# Editing a minibinder against a Bacteroidia nuclear pore complex subunit

The surface covered by the binder was largely helical, with a basic stretch of lysine and arginine, a pair of acidic side chains, and a nonpolar patch of isoleucine, phenylalanine and methionine. It belonged to a Bacteroidia protein annotated as a nuclear pore complex subunit, possibly a single domain of it. The binder was a helical miniprotein of 77 residues.

Target sequence: MKDLYIDNTPSTPEINFKSSGHLSIKGKSLPEDPKKFYGPIFKWADNICAKEVELDIKLEYVNTSSSKRIIEFIKSLDNNRKIKKINLNWFYEADDPDMLEFGEMIQHSLRRTKSSYIEYEDSTE

Starting binder sequence: HEESEEDRRERRRMRRIRRILLRIMNDVDISDETFRLIMIIAFSIRRFLRSGDPEDRDYYLRQIMALIAQLIEVLNQ

Every structure and binding outcome here was computed, and none was tested by experiment. A script chose the edits, and each variant was built on and compared with the best design up to that point, called the current lead.

## Arg47Lys

The binder with Arg47Lys was predicted to match the current lead, which stayed in place. Arg47, on the binder's second helix, had formed a salt bridge with the target's Asp98. Lysine only grazed that residue, while the binder's Phe43 gained contact with the target's Met105. Keeping a positive charge near the acid may have been enough.

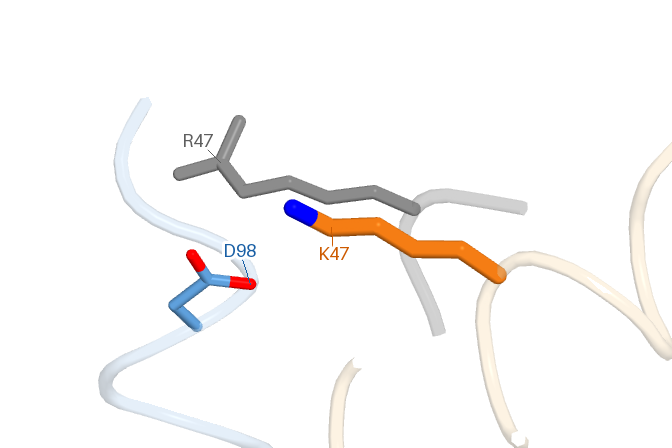
Arg47Lys beside the target's Asp98, with the old side chain in gray, the new one in orange and target residues in blue. Throughout, dashed lines are the polar contacts of just the one model drawn; some don't hold up in repeat predictions, and the text doesn't count them.

## Ile40Met

For Ile40Met, computed binding to the target held steady, and the edit was not kept. Neither side chain at this second-helix position made lasting contact with the target, so exchanging one nonpolar residue for another presumably left the interface undisturbed.

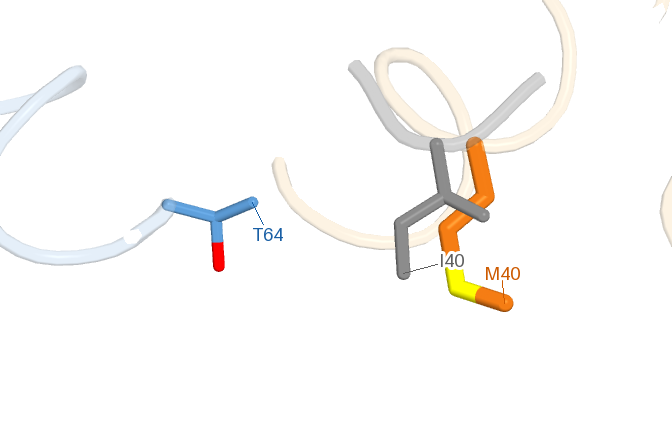
Ile40Met, shown with the target's Thr64.

## Asp32Trp

Asp32Trp was a probable impairment in the prediction and was discarded. Asp32, on the binder's second helix, had rested against the target's Lys68 and formed salt bridges with it and with Arg69. The tryptophan variant had no reliable bound pose. A bulky, neutral ring was likely a poor substitute for a small carboxylate facing basic residues.

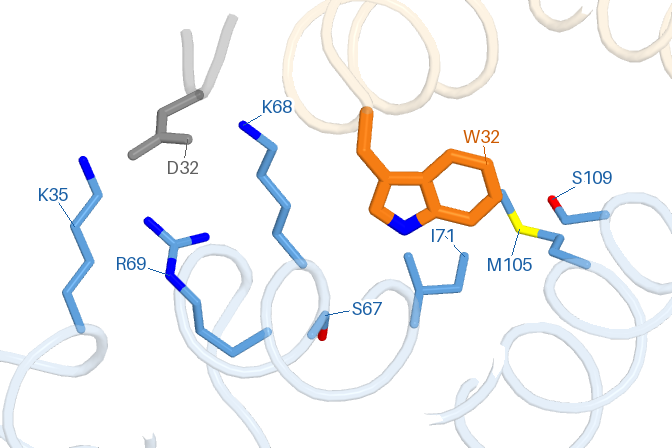
Asp32Trp laid onto the earlier design's pose, with target residues including Ser67, Lys68, Arg69 and Ile71.

## Arg46Phe

The Arg46Phe variant looked like a far better binder in the model and became the current lead. Arg46, on the second helix, had made salt bridges with the target's Asp98 and Glu101. Phenylalanine gave these up but still lay against Glu101. Elsewhere, the binder's Phe35 reached the target's Thr64, and the binder's Phe43 replaced its Met25 in contacting the target's Met105.

Charge pairs at a protein surface compete with water and can contribute little. A rigid ring covering the glutamate's methylene groups, together with the altered packing nearby, may have been worth more.

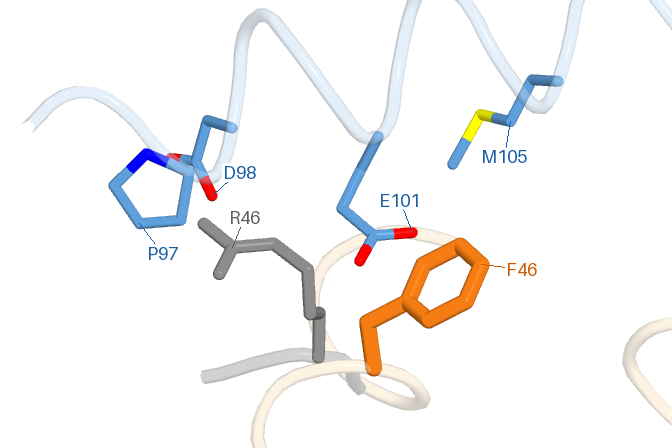
Arg46Phe with the target's Pro97, Asp98, Glu101 and Met105.

## Ile30Thr

Introducing Ile30Thr brought a predicted decline in binding, so isoleucine stayed. This residue lay in the loop between the binder's first and second helices, and its backbone hydrogen bond to the target's Lys68 survived the edit. The contacts did not explain the decline, although a smaller, more polar side chain might have supported the loop less well.

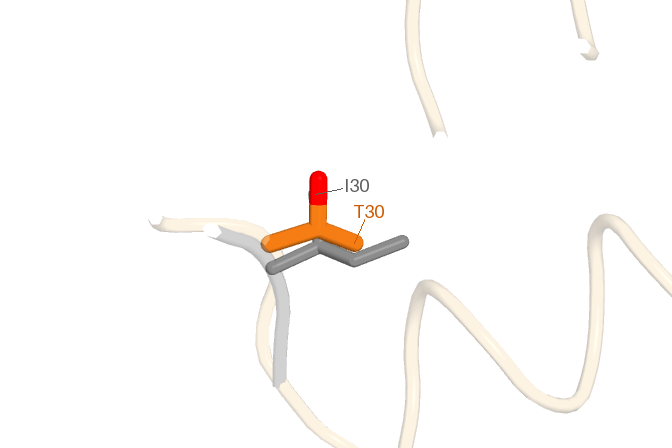
Ile30Thr, with no target residue close enough to be drawn.

## Asp32Glu

Asp32Glu was classed as strongly affinity-reducing in the prediction and was set aside. Aspartate had paired with the target's Lys68 and Arg69, whereas the glutamate variant could not be placed on the target with confidence. Since the charge was unchanged, the site appeared sensitive to reach as well, with one extra methylene perhaps misplacing the carboxylate.

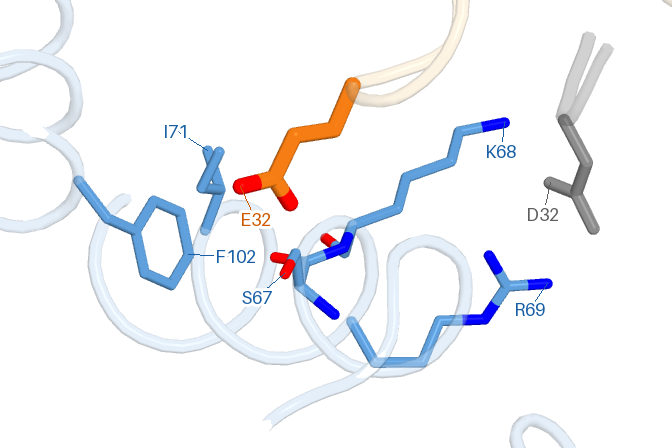
Asp32Glu laid onto the earlier design's pose, with target residues including Ser67, Lys68 and Arg69.

## Arg47Asn

The binder with Arg47Asn was predicted to underperform the current lead by a wide margin and was dropped. In place of arginine's salt bridge to the target's Asp98, there was no dependable binding arrangement at all. Asparagine is short and neutral, so the contrast with lysine suggested a need for length, positive charge or both.

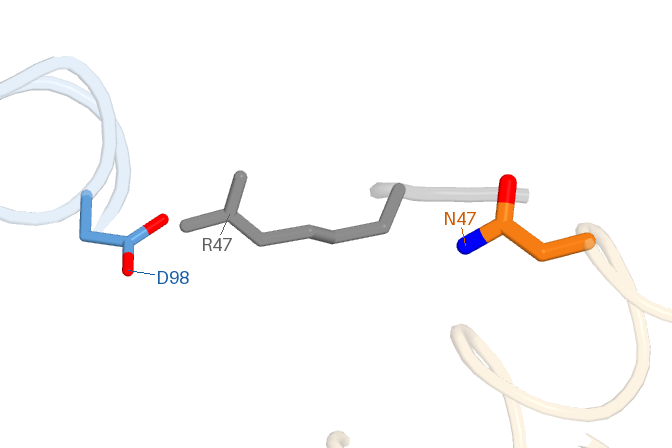
Arg47Asn laid onto the earlier design's pose, beside the target's Asp98.

## Arg36Ala

For Arg36Ala, modelled binding was much lower, and arginine was retained. Arg36, on the binder's second helix, had lain against the target's Thr64 without forming a salt bridge. With alanine, the pose became uncertain. Arginine's long side chain can serve as a packing surface, and a methyl group probably could not replace it.

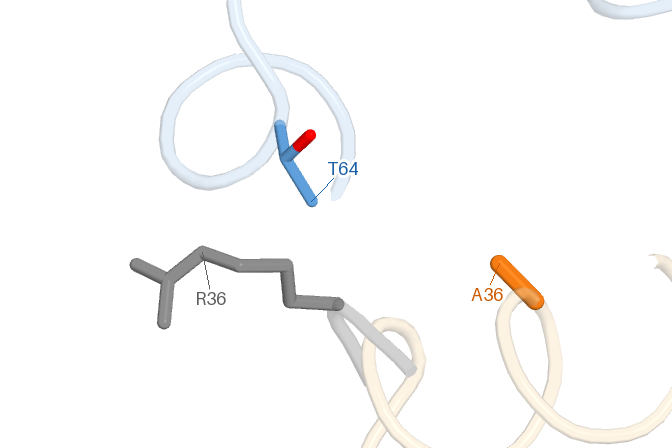
Arg36Ala laid onto the earlier design's pose, beside the target's Thr64.

## Phe43Ile

Phe43Ile came out of the calculation as a probable impairment and was not adopted. In the current lead, Phe43 extended from the second helix across the target's Asp98, Glu101, Phe102 and Met105. Isoleucine merely brushed Asp98. Although still nonpolar, it apparently lacked the ring's reach and broad face.

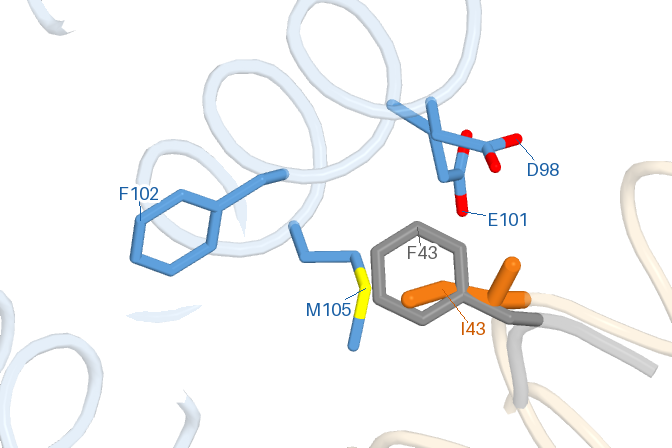
Phe43Ile with the target's Asp98, Glu101, Phe102 and Met105.

## Phe43Asn

The Phe43Asn variant looked like a far worse binder in the model, and the current lead stood. Where the ring had covered the target surface from Asp98 to Met105, asparagine yielded no trustworthy pose. A small amide would be expected to underfill this space and to put polar atoms against the target's Phe102 and Met105.

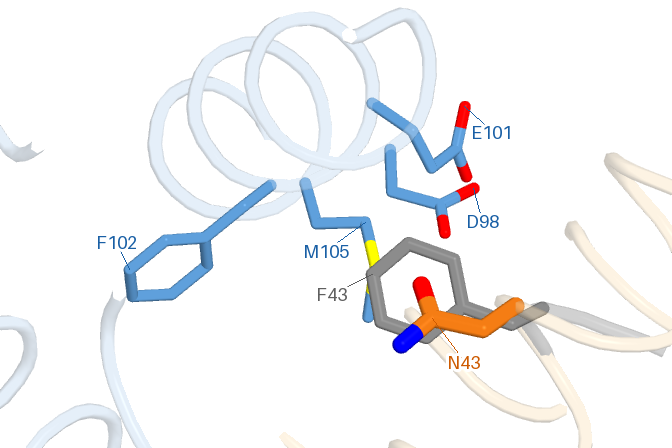
Phe43Asn with the target's Asp98, Glu101, Phe102 and Met105.

## Asp32Leu

Introducing Asp32Leu produced a steep decline in predicted binding, and the edit was rejected. Leucine resembles aspartate in shape but cannot form its salt bridges to the target's Lys68 and Arg69, and no convincing pose emerged. Together with tryptophan and glutamate, this pointed to a position that needed both a negative charge and a short side chain.

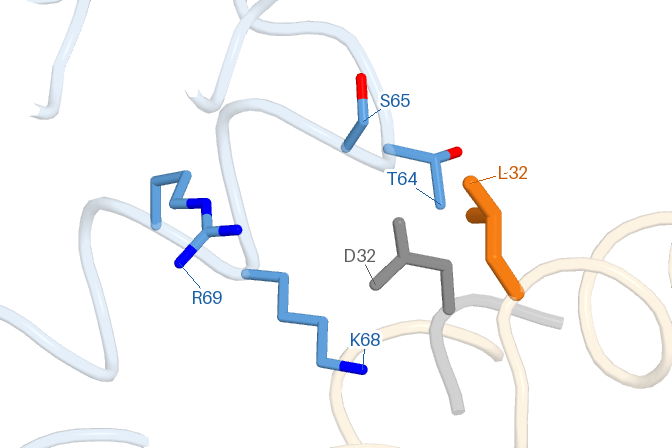
Asp32Leu with the target's Thr64, Ser65, Lys68 and Arg69.

## Ala42Leu

Ala42Leu was classed as strongly affinity-enhancing in the prediction, and it joined Arg46Phe in the current lead. Ala42, on the binder's second helix, had already touched the target's Met105, and leucine kept the same partner. The larger side chain probably filled the space beside the flexible methionine more completely and buried more nonpolar surface.

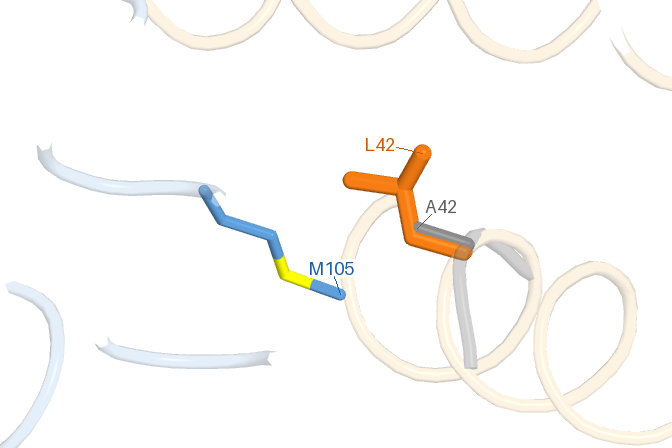
Ala42Leu beside the target's Met105.

## Arg18Tyr

The binder with Arg18Tyr was predicted to fall far short of the current lead and was not kept. Arg18, on the first helix, had formed a salt bridge with the target's Glu101. Tyrosine instead lay against the target's His108 and hydrogen-bonded to it. The binder's Phe46 also reached His108, and its Arg47 paired with Glu101.

However, the binder's Leu22 lost the target's Met105, and its Asn26 lost the target's Lys75 and Ser109. The new contacts seemed to come at the cost of the first helix's seating.

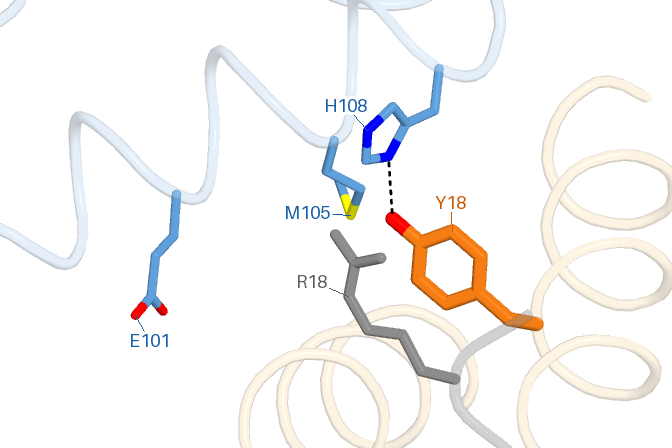
Arg18Tyr with the target's Glu101, Met105 and His108.

## Phe43Tyr

For Phe43Tyr, computed binding was much lower, so phenylalanine remained. Its packing against the target's Asp98, Glu101, Phe102 and Met105 gave way to an unresolved pose, although only a hydroxyl had been added. That group may have been crowded or buried without a partner. All the substitutions here were consistent with a close fit around a nonpolar ring.

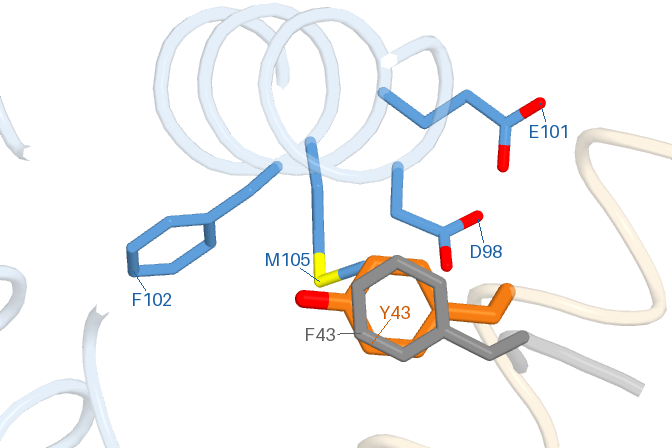
Phe43Tyr with the target's Asp98, Glu101, Phe102 and Met105.

## Asn26Ala

Asn26Ala was a probable improvement in the prediction and was carried into the current lead. Like asparagine, alanine at this first-helix position made a backbone hydrogen bond to the target's Lys75 and touched its Ser109. The unchanged contacts left the gain unexplained. Alanine's greater preference for helices may have helped, and the amide was evidently dispensable.

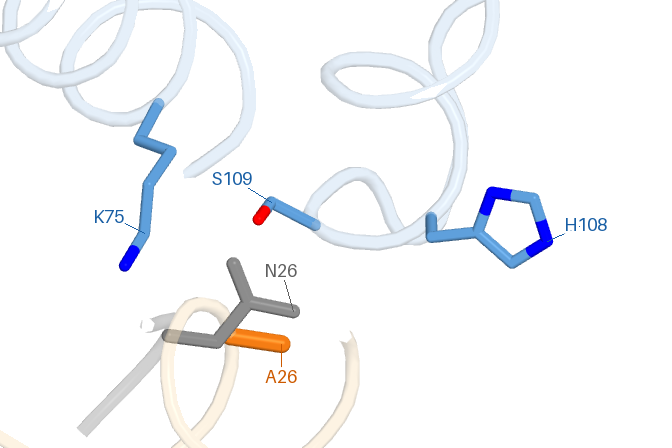
Asn26Ala with the target's Lys75, His108 and Ser109.

## Arg18Tyr

The Arg18Tyr variant, now built with Ala26, looked like a far worse binder in the model and was discarded. Tyrosine again traded the salt bridge with the target's Glu101 for packing and a hydrogen bond at the target's His108. The binder's Met25 and Met39 gained contact with the target's Ile71, but its Leu22 lost the target's Met105.

The binder's Ala26 still touched the target's Lys75, yet lost both its hydrogen bond there and its contact with the target's Ser109. The recurring losses suggested that Arg18 helped hold the first helix in position.

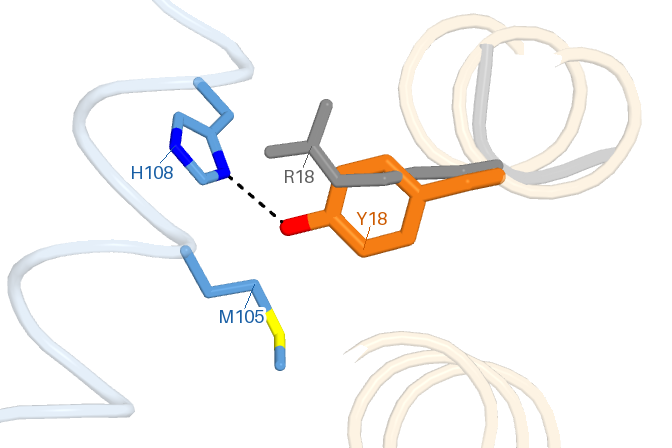
Arg18Tyr, with the old binder laid onto the new pose, beside the target's Met105 and His108.

## Tyr59Asp

Introducing Tyr59Asp gave no appreciable shift in predicted binding, and the current lead was unchanged. Position 59 lay on the binder's third helix, where neither residue engaged the target steadily. That probably explained why so large a change in size and charge was tolerated.

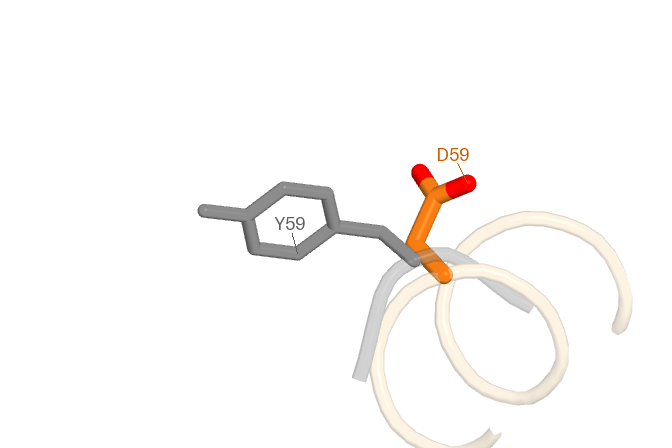
Tyr59Asp, with no target residue near enough to be drawn.

## Arg47Lys

Arg47Lys, applied to the current lead, was classed as affinity-neutral in the prediction, and arginine stayed. This time lysine preserved the salt bridge to the target's Asp98. Both long, basic residues thus appeared acceptable where asparagine had not been, whether or not the ion pair formed closely.

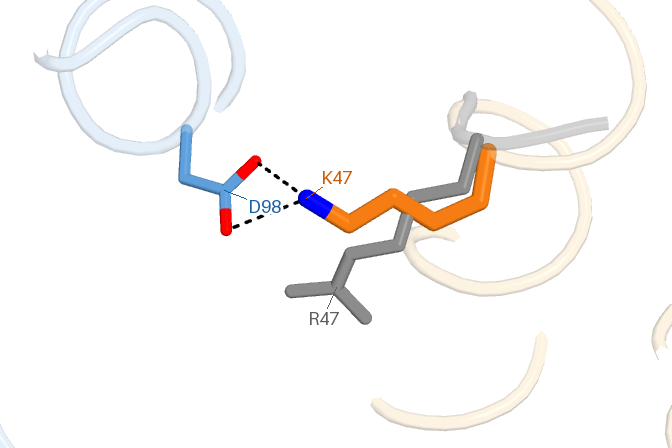
Arg47Lys beside the target's Asp98.

## Met39Lys

The binder with Met39Lys was predicted to underperform the current lead severely and was dropped. Met39, on the second helix, had nestled against the target's Thr64, Phe102 and Met105. The lysine variant had no credible pose. Lysine is similarly long and flexible, but burying its charge in this mostly nonpolar patch would likely be costly.

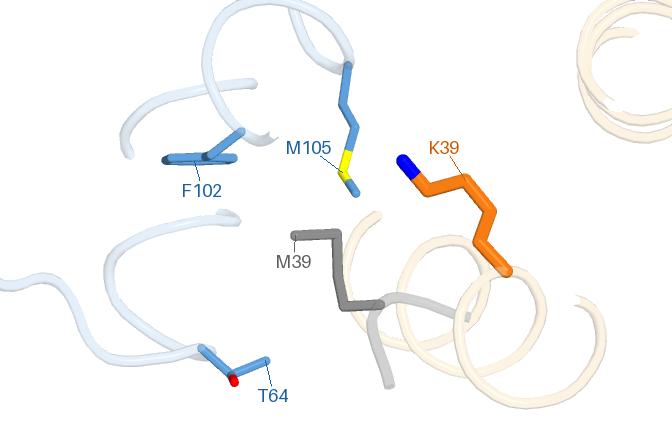
Met39Lys laid onto the earlier design's pose, with the target's Thr64, Phe102 and Met105.

## The final design and what the target favors

The best design combined Arg46Phe, Ala42Leu and Asn26Ala. It had a confidently modelled interface and was predicted to bind far better than the starting binder.

Final binder sequence: HEESEEDRRERRRMRRIRRILLRIMADVDISDETFRLIMIILFSIFRFLRSGDPEDRDYYLRQIMALIAQLIEVLNQ

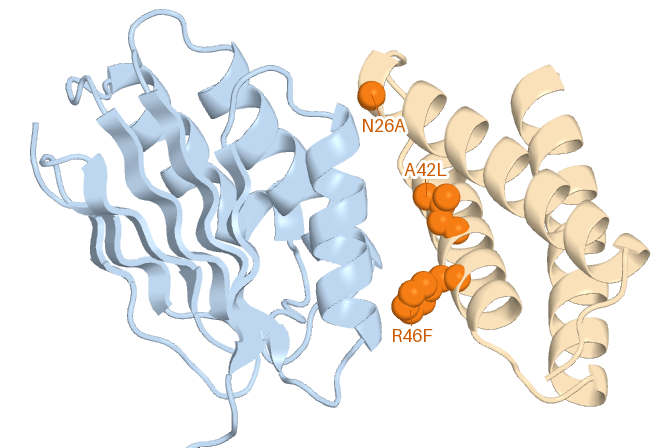
The whole final complex, with the target in pale blue, the binder in pale orange and the side chains that differ from the start as orange spheres.

The predictions favored a nonpolar face on the binder's second helix. Met39, Leu42 and Phe43 converged on the target's Met105, and Phe46 covered the target's Pro97 and Glu101. Leucine was preferred to alanine at 42, phenylalanine to arginine at 46, and phenylalanine to every alternative tried at 43. The binder's Phe35 and Leu22 extended this packing to the target's Ile71 and His108, respectively, though neither was varied.

Around that face, the predictions favored a short acid at binder position 32 for the target's Lys68 and Arg69, arginine at 18 for its Glu101, and arginine or lysine at 47 for its Asp98. They also favored the long Arg36 against the target's Thr64. At binder positions 26 and 30, where the backbone made the hydrogen bonds, alanine and isoleucine were preferred, while 40 and 59 tolerated the changes tried.

By the same predictions, the changes to avoid were a positive charge at 39, a smaller or more polar residue at 43, a longer or neutral one at 32, a short neutral one at 36 or 47, threonine at 30 and tyrosine at 18.